# Seventeen rounds against ribosomal protein L30e: a nanobody's contacts, one substitution at a time

The target is the 50S ribosomal protein L30e from the TACK group of archaea, possibly one domain of it: MEDEVRLAYSSGKVIIGYRKAVKYLKTGKEKPKAIVIAENMPSHMRDMILYLAKMSNVPVIKYPGKSIDLGRAVRKPFFVSTIVIIDPGESRILELAEQKEGS

The starting binder is a nanobody, with residues numbered sequentially along the chain: QVQLQESGGGLVQAGGSLRLSCAGSGRTSLISVMAWFRQAPGKEREFVSSIVIRYGDTVYRDSVKGRFTIARDNAANAVYLQMNSLKPEDTAVYYCAAFISRSNTVYWGQGTQVTVSS

Computed backbone of the complex, before any changes:
Amino acid sequence: MEDEVRLAYSSGKVIIGYRKAVKYLKTGKEKPKAIVIAENMPSHMRDMILYLAKMSNVPVIKYPGKSIDLGRAVRKPFFVSTIVIIDPGESRILELAEQKEGS
Amino acid sequence: QVQLQESGGGLVQAGGSLRLSCAGSGRTSLISVMAWFRQAPGKEREFVSSIVIRYGDTVYRDSVKGRFTIARDNAANAVYLQMNSLKPEDTAVYYCAAFISRSNTVYWGQGTQVTVSS
Repeated sequence: MEDEVRLAYSSGKVIIGYRKAVKYLKTGKEKPKAIVIAENMPSHMRDMILYLAKMSNVPVIKYPGKSIDLGRAVRKPFFVSTIVIIDPGESRILELAEQKEGS
Repeated sequence: QVQLQESGGGLVQAGGSLRLSCAGSGRTSLISVMAWFRQAPGKEREFVSSIVIRYGDTVYRDSVKGRFTIARDNAANAVYLQMNSLKPEDTAVYYCAAFISRSNTVYWGQGTQVTVSS
């Protein structure tokens, strides 16, 4: 998972951060391909993101790691709870999300 | 399993105020987020405001921020939308929505008409 998120960051187009993700999703203008969330995302933030994603019909990918791990995946020196995938580029991240939907 | 009923809509002059209410019944303890949407004739339904029921975190559409306030009354299983400084552009049917994160399910109310005359 880490390598596919990093590849999406390096080869595609992503939005990093909860506040930016909320801003992007509440407009509904350009539909992202997916939203990645960290395991330890605070429940109030998670519920808001899950809600906005549902209303925009955007799949949510649960990253198997904490916000420090997700920050490392996108080469940021800060905790990252939320990443919006606009263009996965060469990444197969969306294929991994489809494998998880069966749970 | 959840029913929502909006009230408080009506006709008001520009610059005026209205307070919308949304009362929930049924399995309301499962609701994680409640929200207001609106739809003007010939337009798509658009987001207005939302609140995380347990924690009170709020989000607003930029065009209503500072004018509208969403508030919860958890004892009454209700949310309110205080709309101040109303503009003709705010004219729409306002819908209440409830989101249950556990089941990824949204429930909608029937809507209440808000009309702002110039």

Every structure and every binding outcome below is computed from predicted models; nothing was measured.

## V33Y

V33 sits in the binder's CDR1. The starting design has no trustworthy predicted placement on the target, so its contacts can't be read. V33Y swaps a compact, greasy side chain for a larger aromatic one with a hydroxyl. Would you keep this mutant or drop it?

Drop it; predicted binding gets worse, and the starting design remains the parent. The mutant has no dependable placement either, so contacts can't explain the drop.

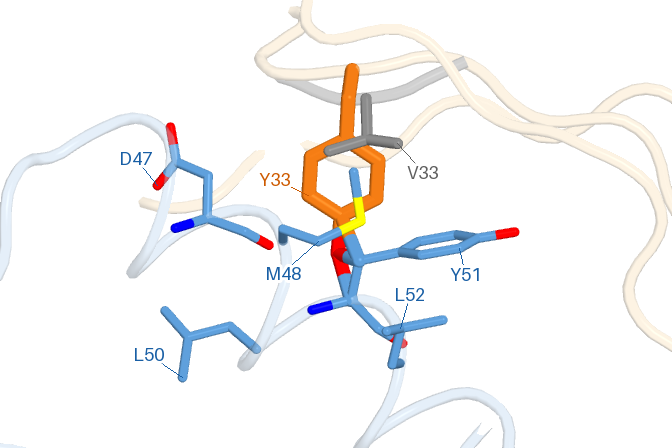
V33Y in the binder, with the old side chain in gray, the new one in orange and the target's D47, M48, L50, Y51 and L52 in blue. The close-ups each come from a single predicted structure, whose polar contacts are dashed; the text follows the consensus of the predictions, so the two can differ.

## S32D/Y55N

This mutant carries two substitutions. S32D puts a negative charge in CDR1, and Y55N replaces an aromatic ring in CDR2 with a small polar amide. Neither parent residue has a contact that can be read. Would the pair make the binder hold the target more firmly?

No, less firmly, by prediction. The parent is unchanged. The mutant's placement is still unclear, and with both substitutions made together, neither can be singled out for blame.

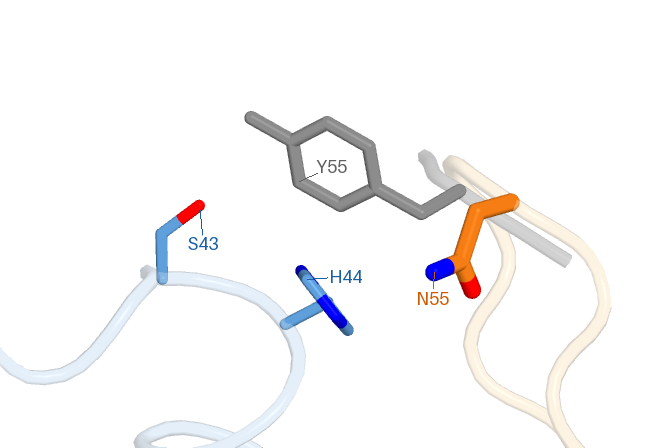
The Y55N half of the S32D/Y55N mutant, beside the target's S43 and H44.

## N104E

N104 lies in the binder's CDR3, again with no readable contact in the parent. N104E exchanges a neutral amide for a negatively charged side chain. Is the mutant an upgrade or a downgrade for binding?

Neither; the prediction is a sideways move, and the parent stays. E104 makes only marginal contact with the target's L50 and K54. Its charge is opposite to K54's, but so light a touch may be too little to matter.

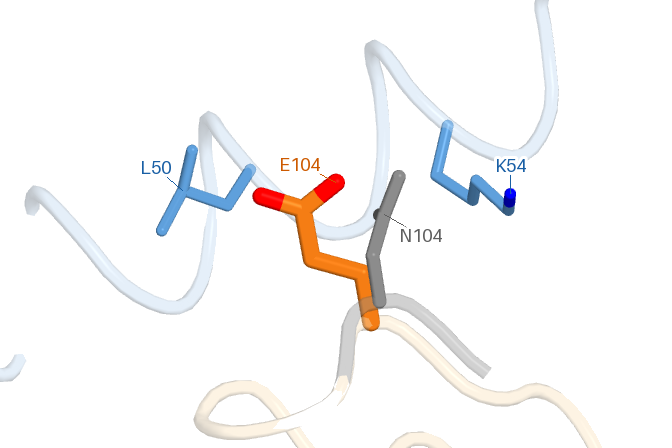
N104E in the binder, beside the target's L50 and K54.

## D57N

D57 is in CDR2, and its surroundings in the parent are equally uncertain. D57N removes a negative charge while keeping the side chain polar and almost the same size. Keep the mutant, or drop it?

Keep it; predicted binding improves by a large margin, and D57N becomes the new parent. The complex now has a confident modelled arrangement. N57's side chain hydrogen-bonds to the backbone of the target's H44 and rests against that residue. A neutral polar group probably suits this spot better than a charged one.

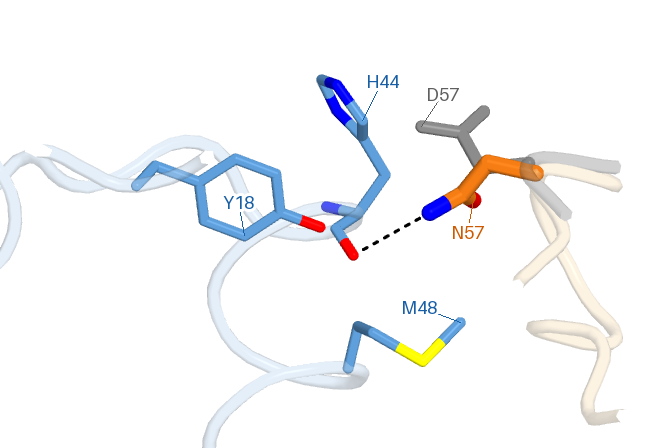
D57N in the binder, beside the target's Y18, H44 and M48.

## Y55P

In the new parent, the binder's Y55 lies against the target's S43 and H44. Y55P replaces its aromatic ring with a smaller, nonpolar one. Does the binder hold on more firmly with proline here?

No, it is predicted to hold less firmly, so the parent stays. P55 still meets H44 but loses S43. Nearby, N57 gives up its hydrogen bond to H44's backbone, and V52 moves from D47 to H44. S32 and S101 gain contacts with D47, apparently not enough to compensate. Losing the broad aromatic surface is a likely reason.

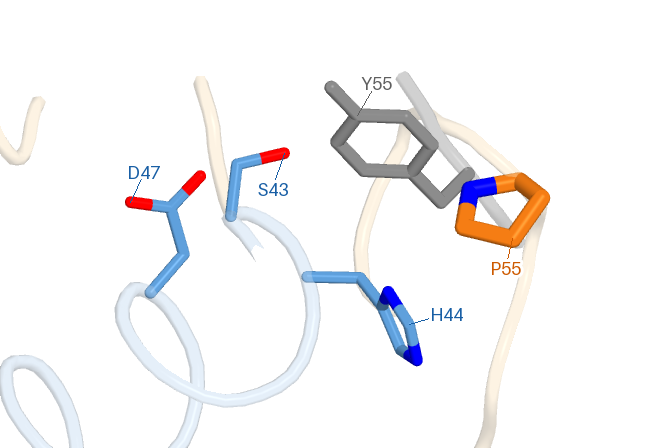
Y55P in the binder, beside the target's S43, H44 and D47.

## A35K/F99Y

Two substitutions arrive together. The binder's A35, in CDR1, packs against the target's Y51, while F99, in CDR3, covers L50, Y51 and K54. A35K brings a long, positively charged side chain; F99Y adds a hydroxyl to an aromatic ring. Upgrade or downgrade?

A downgrade, and a large one by prediction; the parent is kept. The confident placement disappears, taking both sets of contacts with it. Bulk and charge at 35 may be poorly tolerated, but the pair can't show which substitution does the damage.

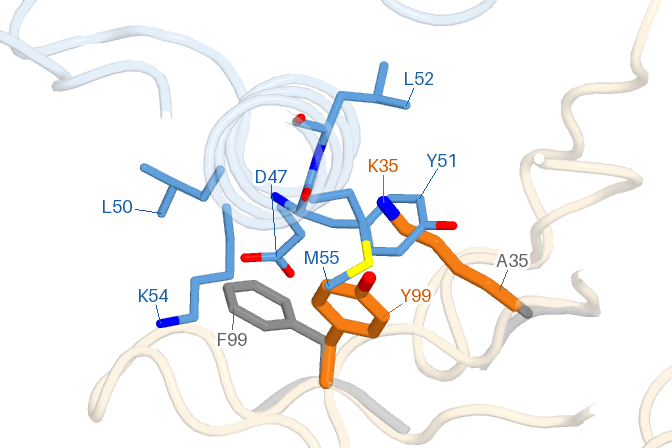
A35K and F99Y laid onto the parent's pose, beside the target's D47, L50, Y51, L52, K54 and M55.

## V52K

The binder's V52, in CDR2, packs against the target's D47 and M48. V52K puts a long, positively charged side chain there, within possible reach of D47's negative charge. Would you keep it?

No, drop it; predicted binding falls sharply and the parent stands. No reliable placement survives, so no pairing with D47 can be claimed. A likely reason is that a compact, greasy residue suits M48 better than a long, charged one.

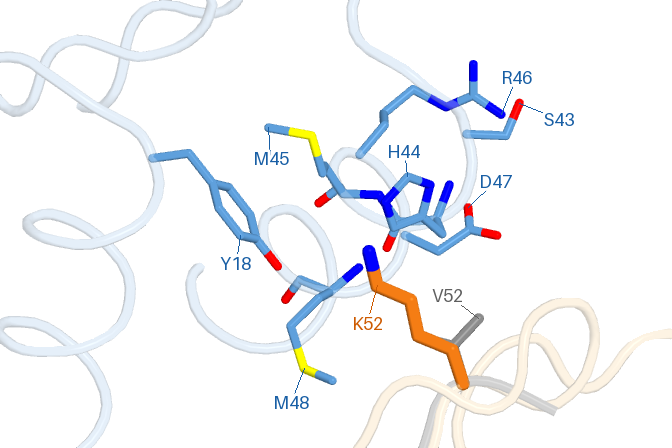
V52K laid onto the parent's pose, beside the target's Y18, S43, H44, M45, R46, D47 and M48.

## N57L

N57 holds the target's H44 through a side-chain hydrogen bond to its backbone and through packing. N57L is similar in size but purely greasy. Would the binder grip more firmly with it?

No, far less firmly, according to the prediction, and the parent is unchanged. The modelled placement is lost. Leucine's side chain can't form a hydrogen bond, which probably matters here.

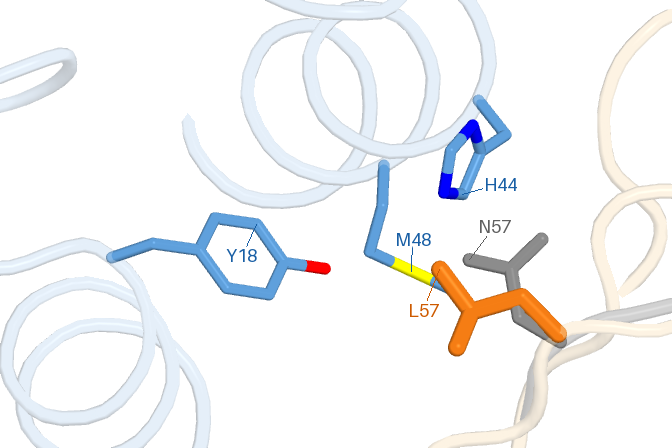
N57L in the binder, beside the target's Y18, H44 and M48.

## S32T/S101R

In the parent, the binder's S32 only grazes the target's D47, and S101 lightly meets D47 and L50. S32T adds a methyl group in CDR1; S101R adds a long, positively charged side chain in CDR3. For binding, is the double mutant a step up or a step down?

A step up: binding is predicted to be better, and S32T/S101R is the new parent. T32 now packs against D47. R101 forms a salt bridge with D47 and packs on L50 and R46, although R46 carries the same charge. The attraction to D47 plausibly helps, but the two substitutions' shares can't be separated.

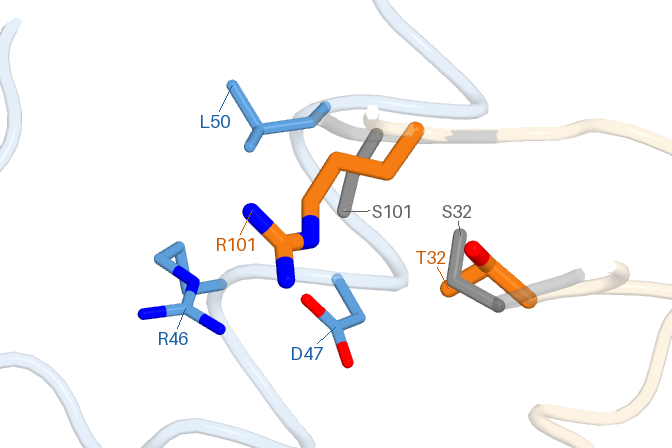
S32T and S101R in the binder, beside the target's R46, D47 and L50.

## S50L

The binder's S50, in CDR2, packs against the target's Y51. S50L trades a small polar side chain for a larger greasy one. Keep or drop?

Drop it; the predicted loss is large, and the parent remains. The mutant has no confident placement. Leucine may simply be too big for this spot.

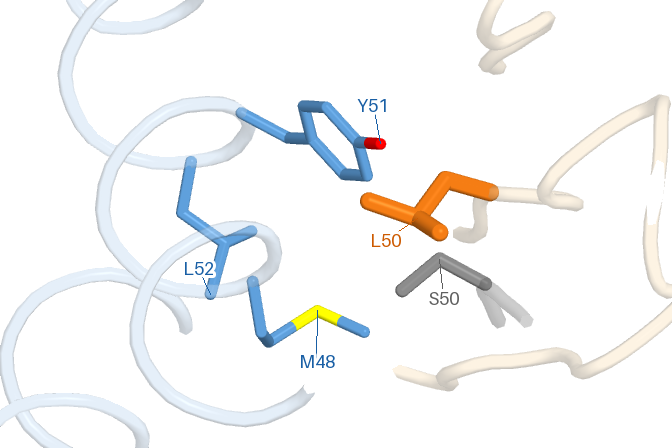
S50L in the binder, beside the target's M48, Y51 and L52.

## A35G

A35 still packs against the target's Y51. A35G trims away its side chain, leaving only hydrogen. Would that make for a firmer hold?

Yes, much firmer, by prediction, and A35G becomes the new parent. G35 itself makes only slight contact with Y51, but the binder's V33 now packs on D47 and F47 on L52. Less bulk at 35 may let these neighbors settle closer.

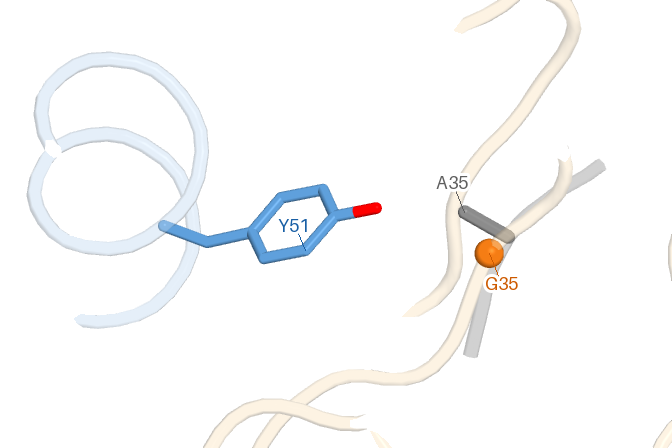
A35G in the binder, beside the target's Y51.

## S50Y

S50 now packs against both M48 and Y51 of the target. S50Y introduces a large aromatic side chain that could, in principle, stack with either. Is it an upgrade or a downgrade?

A downgrade, with a large predicted loss; the parent holds. Again the confident placement vanishes. Size is the likely problem, since a bulky side chain does badly here whether aromatic or not.

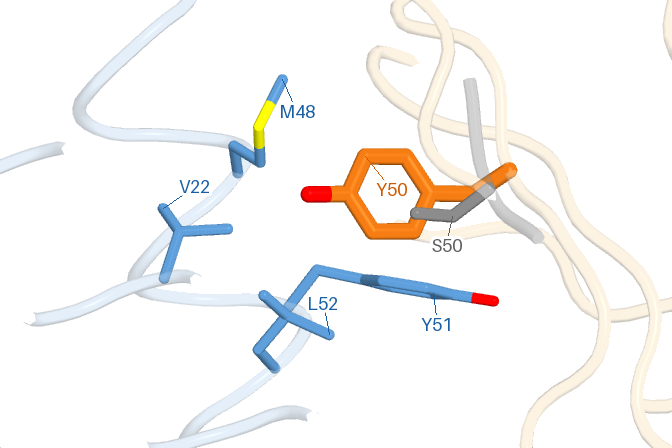
S50Y in the binder, beside the target's V22, M48, Y51 and L52.

## T58W

The binder's T58, in CDR2, has only a glancing contact with the target's M48. T58W offers a far larger aromatic surface. Would you keep it or pass?

Either way; predicted binding doesn't shift, and the parent stays. W58 touches M48 as lightly as threonine did, so the added surface seems to go unused.

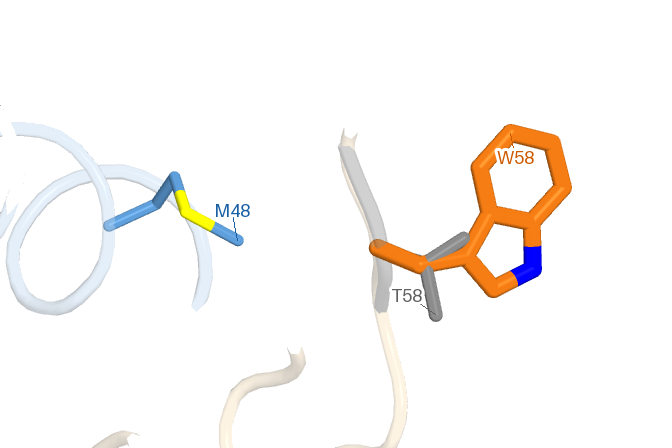
T58W in the binder, beside the target's M48.

## I51P

I51, also in CDR2, lightly touches the target's M48. I51P replaces its flexible greasy side chain with proline's rigid ring. Does the binder hold more firmly?

No, less firmly, the prediction says, so the parent is kept. P51 has no lasting contact with the target. Elsewhere, V33 loses D47 and S50 loses its packing on M48, while S50 gains a hydrogen bond to Y51, T32 packs on D47 and V59 on K26. This mixed exchange doesn't by itself explain the decline.

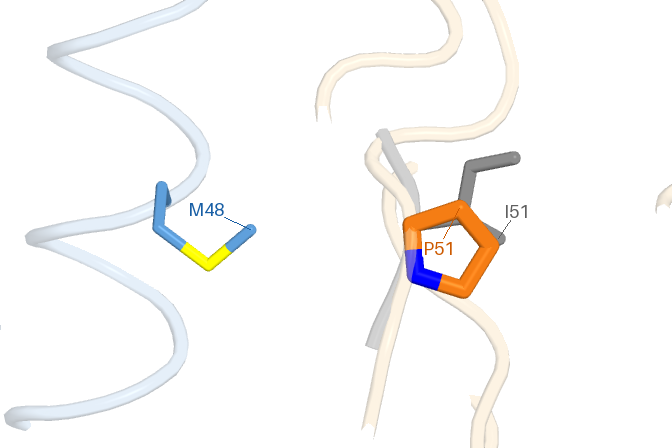
I51P in the binder, beside the target's M48.

## V52L

V52 packs on the target's D47 and M48. V52L stays greasy but is slightly larger. Upgrade or downgrade?

A downgrade, by prediction; the parent stays. L52 keeps both contacts and adds H44, yet its neighbors lose ground: V33 leaves D47, S50 no longer packs on M48, and N57 drops its hydrogen bond to H44's backbone. S50 does gain one to Y51. The extra bulk may push this tight region out of place.

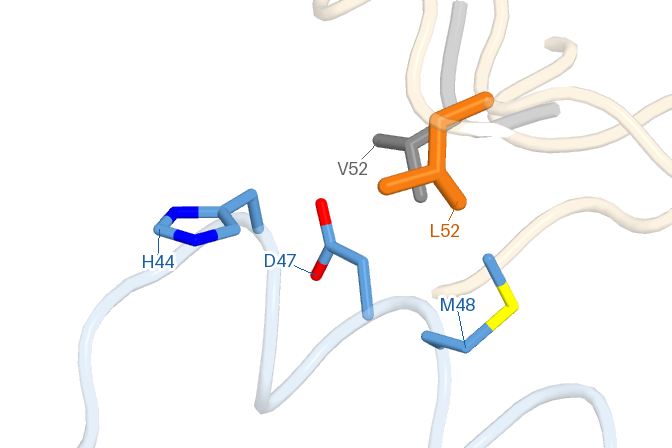
V52L in the binder, beside the target's H44, D47 and M48.

## I51L

I51L rearranges a greasy side chain without changing its size, at a position that only brushes the target's M48. Keep it or leave it?

Either way; no change in binding is predicted, and the parent stays. L51 brushes M48 just as lightly, as might be expected from two such similar side chains.

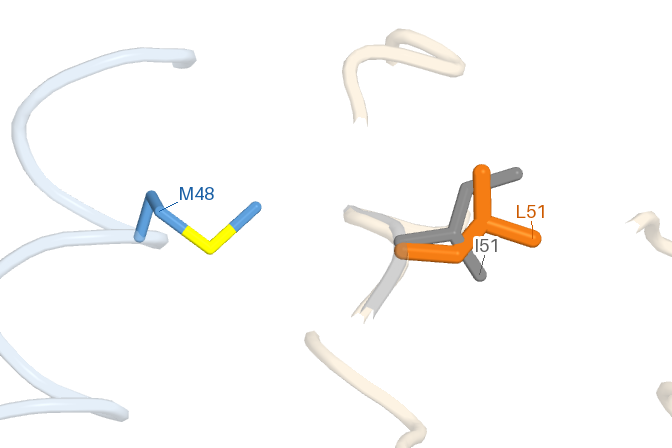
I51L in the binder, beside the target's M48.

## N57E

N57 again hydrogen-bonds to the backbone of the target's H44 and packs on that residue. N57E is longer and negatively charged, but still able to hydrogen-bond. Would it strengthen the hold?

No, the hold is predicted to weaken, and the parent is retained. E57 still packs on H44, but its hydrogen bond now goes to Y18 instead of H44's backbone. The added charge and length probably fit less well than asparagine's compact, neutral amide.

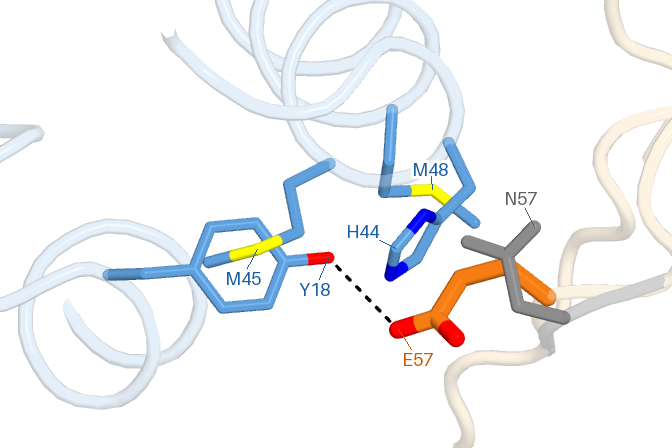
N57E in the binder, beside the target's Y18, H44, M45 and M48.

## The final design

The best design carries D57N, S32T/S101R and A35G, and is predicted to bind far better than the start: QVQLQESGGGLVQAGGSLRLSCAGSGRTSLITVMGWFRQAPGKEREFVSSIVIRYGNTVYRDSVKGRFTIARDNAANAVYLQMNSLKPEDTAVYYCAAFIRRSNTVYWGQGTQVTVSS

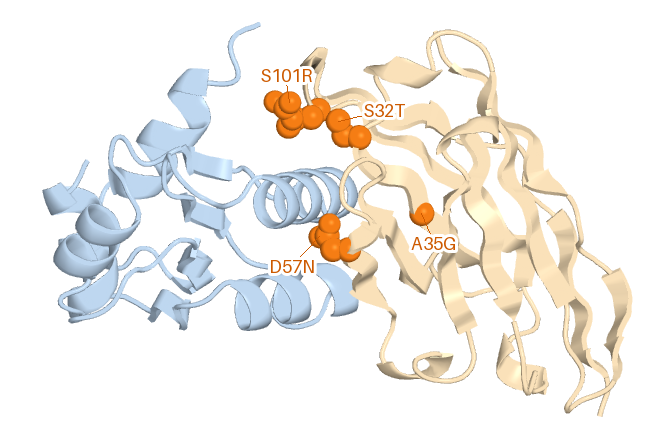
The whole final complex, with the target in pale blue, the binder in pale orange and the side chains that differ from the start as orange spheres.

## What this target wants from a binder

The predictions favor a binder that covers the target's helical surface from S43 to M55, with further contacts at V22 and K26.

At the center, near M48 and Y51, they favor small side chains: serine at binder position 50, glycine at 35 and valine at 52. Leucine or tyrosine at 50 costs a great deal, and at 52 lysine is worse than leucine.

Around H44, position 57 wants a neutral, polar asparagine. Aspartate, leucine and glutamate all fare worse. Y55 supplies an aromatic surface for S43 and H44; proline there is worse, and asparagine was tried only alongside S32D.

D47 appears to welcome a positive charge from R101, with T32 close by, though those two were only tested together. F99 covers L50, Y51 and K54, but its importance is untested on its own. At the edge, the binder's D62 forms a salt bridge with K26.

Positions 51 and 58 touch the target only lightly. Extra bulk at 58 brings no predicted gain, and at 51 leucine is neutral while proline is best avoided. Overall, the predictions favor keeping the center compact, the contact with H44 polar but uncharged, and positive charge within reach of D47.